Target, the bacterial sulfur reduction protein DsrE (possibly a single domain of it): MKIGIIRNPNEPETVWNAFRFGVTSLLMEHEVKVFLLGKGVESESIQDKKFNVQEQIGLFVEHKGQIFAC

Starting binder, a nanobody of 125 residues: QVQLVESGGGSVQAGGSLRLSCAASGYVSSLKTFGWFRQAPGKEREGVAALTPDYDATYYADSVKGRFTVSLDNAKNTVYLQMNSLKPEDTALYYCAASTRVLNPRRGDREADYWGQGTQVTVSA

The two are predicted to dock like this:
Amino acid sequence: MKIGIIRNPNEPETVWNAFRFGVTSLLMEHEVKVFLLGKGVESESIQDKKFNVQEQIGLFVEHKGQIFAC
Amino acid sequence: QVQLVESGGGSVQAGGSLRLSCAASGYVSSLKTFGWFRQAPGKEREGVAALTPDYDATYYADSVKGRFTVSLDNAKNTVYLQMNSLKPEDTALYYCAASTRVLNPRRGDREADYWGQGTQVTVSA
């Protein structure tokens, strides 16, 4: 199954949840594409003590998730 | 610095049930993926069931689906394999394995960092 995720906000919890959902889907052997729009293109630079966005993005890429910046 | 100890193996007649336990000790907070493997005499080791708990992802081999259930008790750091409707073909040495990486549980995985010594399950006709 193919899953597309479109991210416009760069708020840490929102981005963390989106990539965590992506990782979960990849672990269930779905294909996942994330499309970063607007301020969402800043997702890879997010620093937050409670929501480790960098960790979720790392796992997403490790498990063959695809990220596109528009 | 992690030790895995299996228990709960034994002999049972076909149609019976057993519950295997895998107690983890040491630096258990580092463990991210758990698996059960088995090896029958003269055969290659095969993946039976696995889970990646943080993502609620599980895997079962086709030969055991609907009969076996893998679970984790976080409070006891113990992984269980509930085996129901056992068949003679389930006879094997069962191993618990764990990885410090978040892995796809279906892959089963040669990337396990820690292995138990195994517990024997024997199912008689």
């Amino acid at each position: 199954m193919k899953i597309g995720i479109i991210r416009n906000p760069n708020e840490p919890e929102t981005v963390w949840n989106a990539f965590r959902f992506g990782v979960t889907s990849l672990l269930m052997e779905h294909e996942v594409k994330v499309f970063l729009l607007g301020k969402g293109v800043e997702s890879e630079s997010i620093q937050d003590k409670k929501f480790n966005v960098q960790e979720q993005i790392g796992l997403f890429v490790e498990h063959k998730g695809q990220i596109f910046a528009c | 610095q992690v030790q895995l100890v299996e228990s709960g193996g034994g002999s049972v007649q076909a149609g019976g049930s057993l519950r295997l336990s895998c107690a983890a000790s040491g630096y258990v907070s580092s463990l991210k993926t758990f698996g059960w493997f088995r090896q029958a005499p003269g055969k290659e080791r095969e993946g039976v069931a696995a889970l990646t708990p943080d993502y609620d992802a599980t895997y079962y081999a086709d030969s055991v689906k609907g009969r076996f259930t893998v679970s984790l008790d976080n409070a006891k750091n113990t992984v269980y394999l509930q085996m129901n409707s056992l068949k003679p073909e389930d006879t094997a040495l069962y191993y618990c394995a764990a990885s410090t990486r978040v892995l796809n549980p279906r892959r089963g995985d040669r990337e396990a960092d820690y292995w138990g010594q195994g517990t024997q399950v024997t199912v008689s006709a």

The site is mostly helical. Target residues R20, V23, T24, L27 and M28 form one stretch, followed by E29 in a loop, and E55, Q56, L59, E62 and H63 form another. The nanobody initially meets this surface with CDR2 and CDR3. Residues are numbered sequentially along each chain, without an antibody numbering scheme. Every structure and outcome described here is computed, and none is measured. Each round mutates the running best, at first the starting binder, and is judged against it.

Round 1 makes N104→F in CDR3, where the asparagine lies against target L27 and hydrogen-bonds to target E29. The variant ranks lower, and no reliable binding pose emerges. A phenyl ring could cover a leucine but has no donor for a glutamate, so the lost hydrogen bond, perhaps with the added bulk, is a plausible cause.

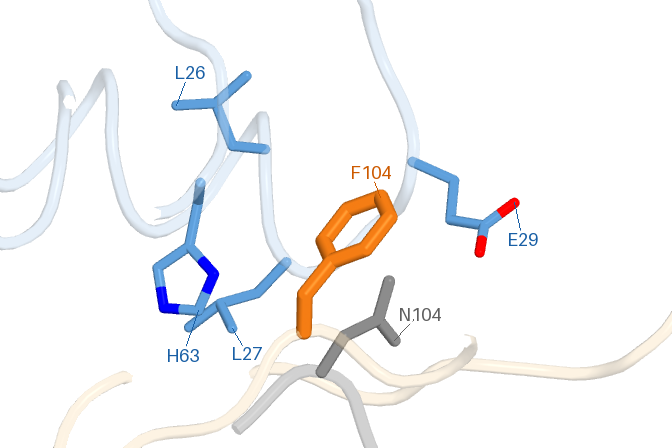
N104→F near target L26, L27, E29 and H63, with the old side chain in gray, the new one in orange and target residues in blue. The close-ups each come from a single predicted structure, whose polar contacts are dashed; the text counts only contacts that most of the models share.

Round 2 combines D54→G and Y55→N in CDR2 with R101→Y in CDR3. Binder D54 makes a backbone hydrogen bond with target R20. Binder Y55 rests on target R20, V23, T24 and L27 and hydrogen-bonds to target Q56, while binder R101 forms a salt bridge with target E62. The set is predicted to weaken binding and leaves the nanobody's placement uncertain. It removes a broad aromatic surface and a charge pair and may loosen CDR2, effects that cannot be separated here.

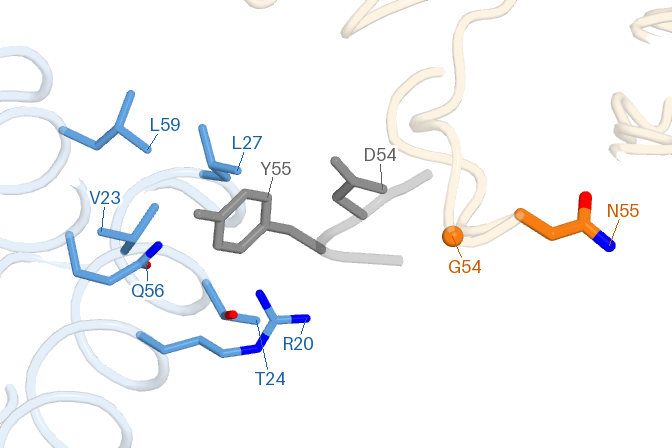
Y55→N and D54→G, overlaid on the earlier design's pose, with target R20, V23, T24, L27, Q56 and L59.

Round 3 stays within CDR2, with T52→L, Y55→W and A57→P. The threonine only grazes target L27, the alanine sits against it, and the tyrosine spans the patch from target R20 to L27. This variant is expected to be a weaker binder, with no dependable pose. Tryptophan is aromatic but lacks the tyrosine hydroxyl, and proline restricts the backbone, so either could upset the fit.

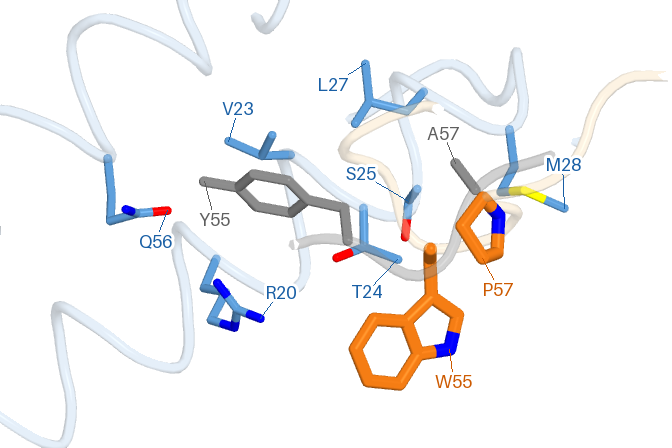
Y55→W and A57→P, superposed on the earlier pose, beside target R20, V23, T24, L27, M28 and Q56.

Round 4 brings together Y55→I, L103→Q and N104→L. Binder L103, in CDR3, brushes target L27 and H63, while binder Y55 and N104 combine packing with hydrogen bonds to target Q56 and E29, respectively. The design ranks lower and its docking is unresolved. Neither aliphatic replacement can form a side-chain hydrogen bond, which may be part of the cost.

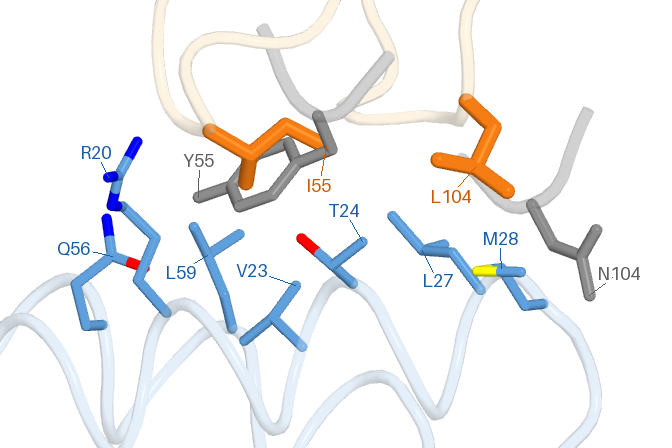
Y55→I and N104→L with target R20, V23, T24, L27, M28, Q56 and L59.

Round 5 takes N104→L alone, replacing the amide that contacts target L27 and E29. The mutation is expected to hurt, and again no trustworthy pose is found. Leucine is close to asparagine in size, so bulk is unlikely to be the whole explanation for round 1. In the starting binder, this position appears to need its polar group.

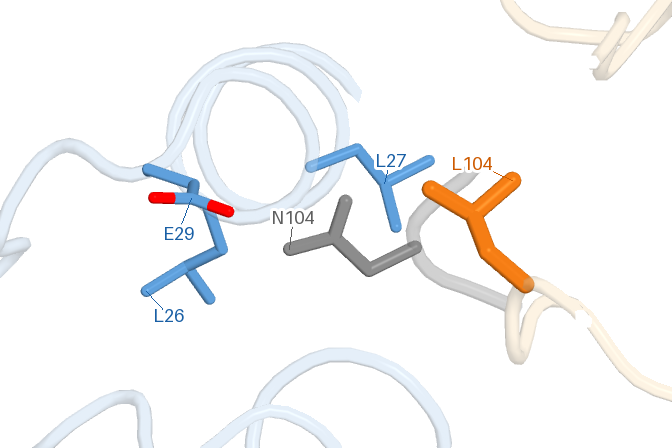
N104→L, placed on the earlier pose, next to target L26, L27 and E29.

Round 6 makes T52→W, at the CDR2 position whose threonine scarcely reaches target L27. The mutation is predicted to strengthen binding, and the variant becomes the running best. The indole now packs against that leucine, and probably helps by burying nonpolar surface that a short side chain leaves open. Other contacts shift too. Binder V102 settles against target L27 as binder Y55 loses touch with it, and binder R107 gains a salt bridge to target E62.

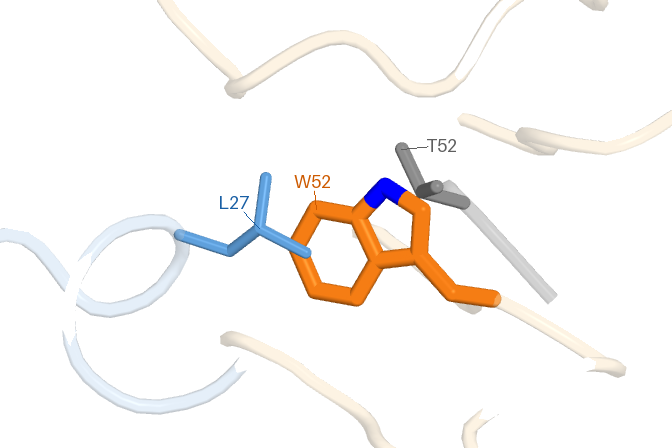
T52→W beside target L27.

Round 7 introduces T58→A in CDR2 and R106→H and R107→Y in CDR3. The threonine has only a glancing contact with target M28, and the arginines pair with target E29 and E62, respectively. The variant ranks far lower and cannot be placed with confidence. Histidine is mostly uncharged at neutral pH and tyrosine is neutral, so losing both salt bridges together is a possible reason.

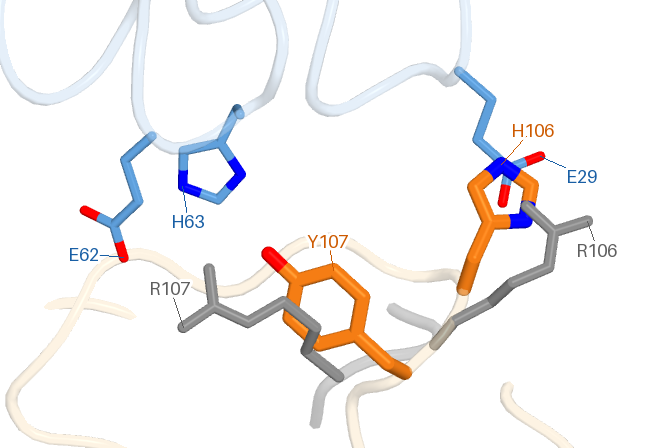
R107→Y and R106→H, overlaid on the earlier pose, with target E29, E62 and H63.

Round 8 tries Y55→W, P105→Y and R107→H. Binder Y55 now lies on target R20, V23 and T24 and keeps its bond to target Q56. Binder P105 skims target L27, and binder R107 pairs with target E62. A much weaker binder is expected, and the model settles on no clear pose. Besides altering the CDR2 ring and removing a charge, the set gives up a proline that may shape CDR3.

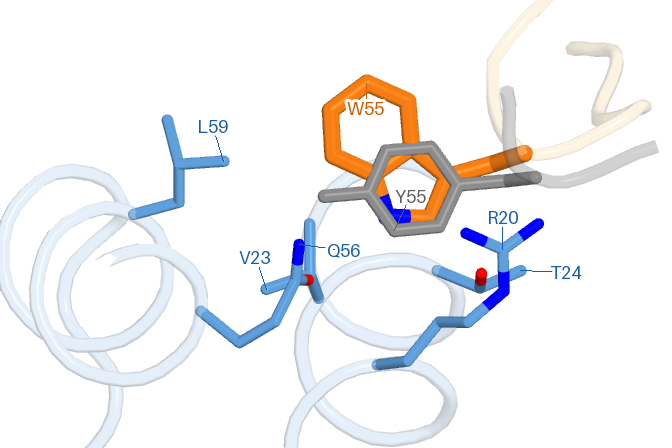
Y55→W among target R20, V23, T24, Q56 and L59.

Round 9 makes F34→V in CDR1, T58→P in CDR2 and T100→D in CDR3. Of the old residues, only T58 reaches the target consistently, and it just brushes target M28. The combination is expected to hurt greatly, leaving no credible pose. Lost contacts do not explain this. Proline might distort the end of CDR2, or aspartate might be unwelcome near an acidic site.

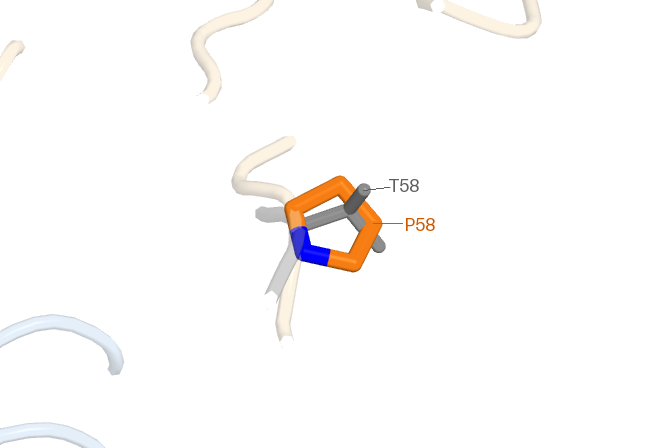
T58→P, with no target residue close enough to be drawn.

Round 10 combines K32→R in CDR1 with T100→K and P105→L in CDR3. The old lysine and threonine have no lasting contact with the target, and the proline lightly touches target L27. The variant ranks higher and takes over as the running best, with all three mutations. Binder R32 forms a salt bridge with target E55, while binder K100 and L105 make no steady contact. Elsewhere, binder Y59 comes to rest on target M28, and binder R107 adds packing against target E62. Arginine's longer reach and broad guanidinium group may secure a pairing that lysine misses, although the gain cannot be assigned to any one mutation.

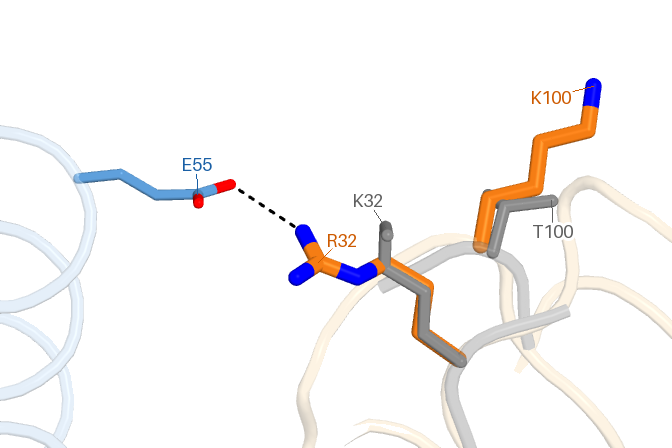
K32→R and T100→K, shown with target E55.

Round 11 changes CDR2 with W52→L, D54→G and Y55→R. The tryptophan covers target L27, the aspartate has its backbone bond to target R20, and the tyrosine contacts target R20, V23 and Q56. Binding is predicted to weaken sharply, and the pose becomes uncertain. Both aromatic rings are gone, and the new arginine would bring positive charge close to target R20, either of which could contribute.

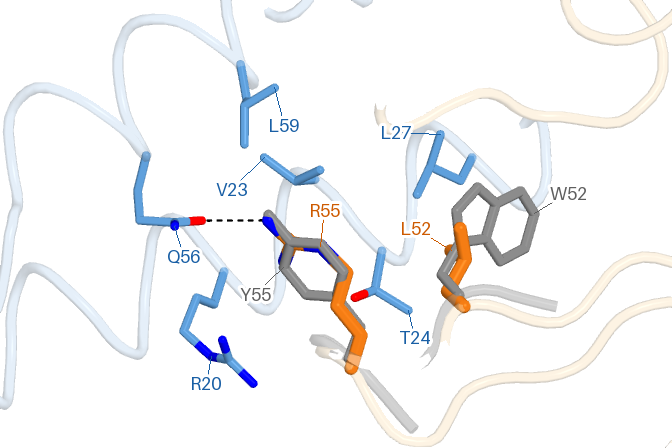
Y55→R and W52→L with target R20, V23, T24, L27, Q56 and L59.

Round 12 makes F34→V, D54→E and D109→A. Binder F34 and the CDR3 residue D109 have no steady target contact, and binder D54 is linked to target R20 by its backbone hydrogen bond. The set is expected to help, and all three mutations pass into the running best. Binder E54 keeps that bond, while binder V34 and A109 remain without stable contacts. Binder Y55 regains target L27, and binder R107 loses its packing on target E62 but retains the salt bridge. These small shifts do not clearly explain the gain, though removing a negative charge may suit the acidic site. F34→V is evidently tolerated here, which points suspicion in round 9 toward the other two mutations.

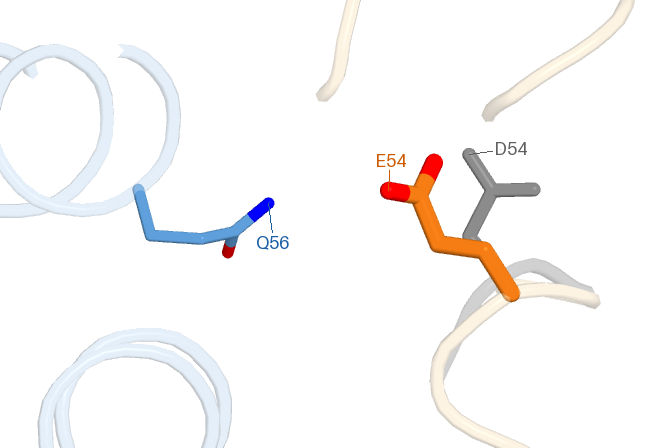
D54→E near target Q56.

Round 13 introduces R32→L, W52→Y and Y55→S. The arginine pairs with target E55, the tryptophan lies on target L27, and the tyrosine touches target R20, V23, L27 and Q56. The design ranks much lower, without a well-defined complex. It probably pays for some mix of lost charge and reduced surface, since serine keeps a hydroxyl but has neither the reach nor the ring of tyrosine.

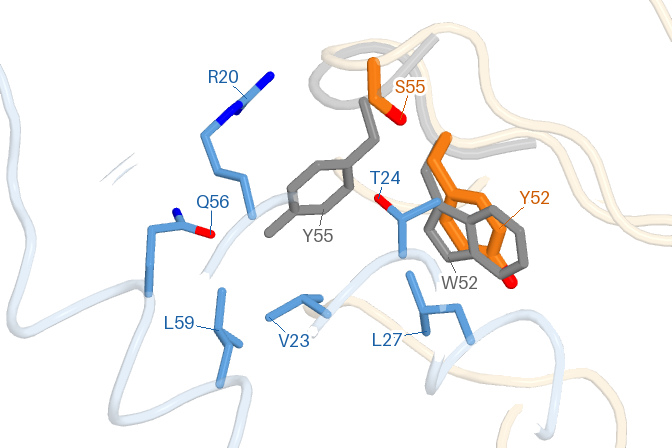
Y55→S and W52→Y, superposed on the earlier pose, with target R20, V23, T24, L27, Q56 and L59.

Round 14 makes R107→S alone, at the CDR3 arginine that pairs with target E62. The variant ranks about the same, and the running best is unchanged. Serine makes no lasting contact with the target, so this salt bridge seems dispensable, perhaps because binder R101 also pairs with that glutamate. The result suggests that the declines in rounds 7 and 8 involve more than the loss of binder R107.

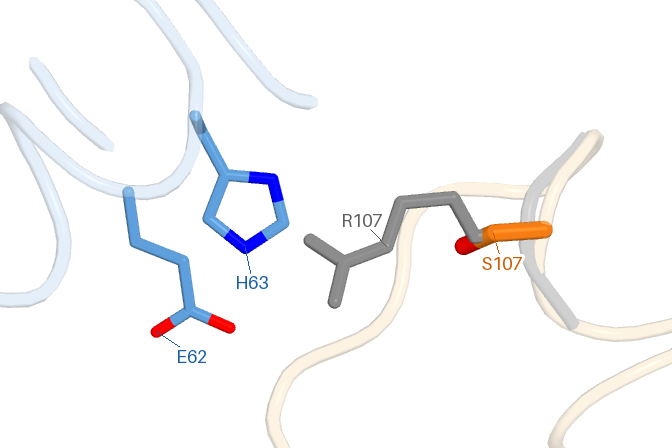
R107→S beside target E62 and H63.

Round 15 combines R32→S with V102→I and L103→M in CDR3. Binder R32 bridges to target E55. Binder V102 nestles against target L27 and L59 with a backbone hydrogen bond to target H63, and binder L103 grazes target L27 and H63. The variant is expected to be a far weaker binder and has no reliable pose. The CDR3 swaps are conservative, so the missing arginine is a natural suspect, but isoleucine could also crowd a space that fits valine.

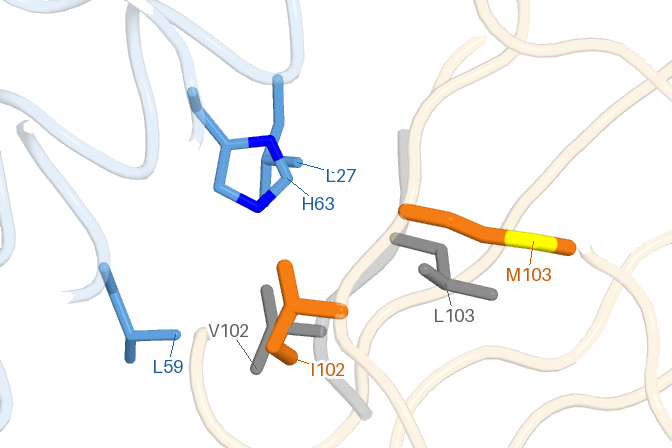
V102→I and L103→M with target L27, L59 and H63.

Round 16 tries R32→I, E54→Q and N104→S. Binder R32 and E54 hold their links to target E55 and R20, respectively, whereas binder N104 by now only skims target L27 and H63. The set is predicted to weaken binding greatly, and the docking is left in doubt. Glutamine could in principle keep a backbone hydrogen bond, and the asparagine has little contact to lose. The salt bridge is therefore the most evident loss, though changes in loop shape remain possible.

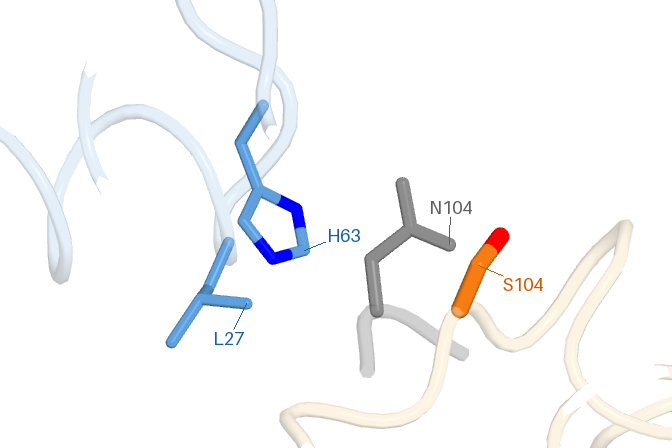
N104→S, placed on the earlier pose, near target L27 and H63.

Round 17 makes R32→L, Y59→W and N104→E. The arginine pairs with target E55, the CDR2 tyrosine lies against target M28 and E29, and the asparagine makes only light contact with target L27 and H63. This variant ranks far lower, with no convincing placement. Along with losing the salt bridge, it enlarges a ring already in contact and adds a carboxylate that target E29 might repel.

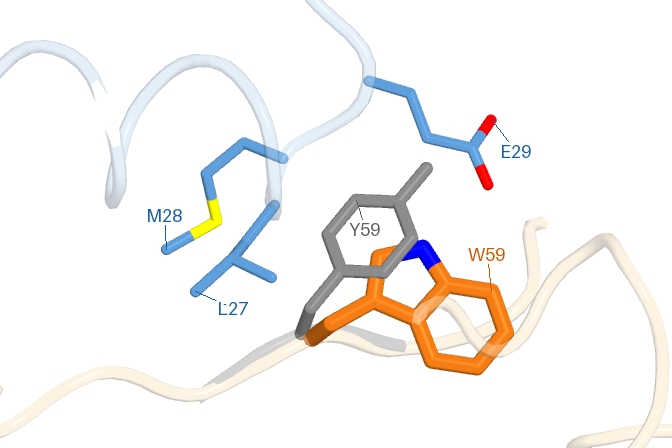
Y59→W, overlaid on the earlier pose, with target L27, M28 and E29.

The best design overall comes from round 12 and carries K32→R, F34→V, T52→W, D54→E, T100→K, P105→L and D109→A. It ranks far higher than the starting binder, and its interface is predicted with confidence.

Final binder: QVQLVESGGGSVQAGGSLRLSCAASGYVSSLRTVGWFRQAPGKEREGVAALWPEYDATYYADSVKGRFTVSLDNAKNTVYLQMNSLKPEDTALYYCAASKRVLNLRRGAREADYWGQGTQVTVSA

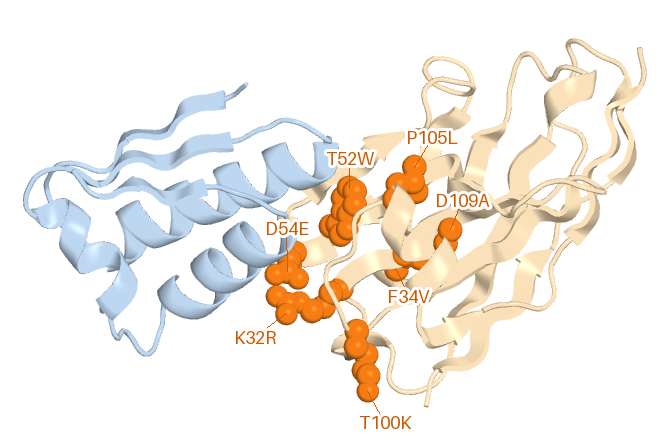
The whole final complex, with the target in pale blue, the binder in pale orange and the side chains that differ from the start as orange spheres.

The predictions favor a binder that covers the nonpolar patch around target L27 and supplies positive charge to the surrounding glutamates. A large aromatic side chain, tryptophan, at binder position 52 has the clearest support, because it is expected to help on its own. Binder Y55 adds a ring against target R20, V23 and L27 and a hydrogen bond to target Q56, and binder Y59 covers target M28 and E29. The compact V102 of the binder fits against target L27 and L59. Backbone hydrogen bonds join binder positions 54 and 102 to target R20 and H63, respectively.

Around this patch, the favored design uses arginines at binder positions 32, 101 and 106 to meet target E55, E62 and E29, respectively, while the arginine at binder position 107 appears optional. The predictions discourage hydrophobic replacements for binder N104, at least in the starting design. They also disfavor every variant that replaces binder Y55, puts an uncharged residue at binder position 32 or introduces proline into CDR2, although those mutations always come with others and their individual costs remain uncertain.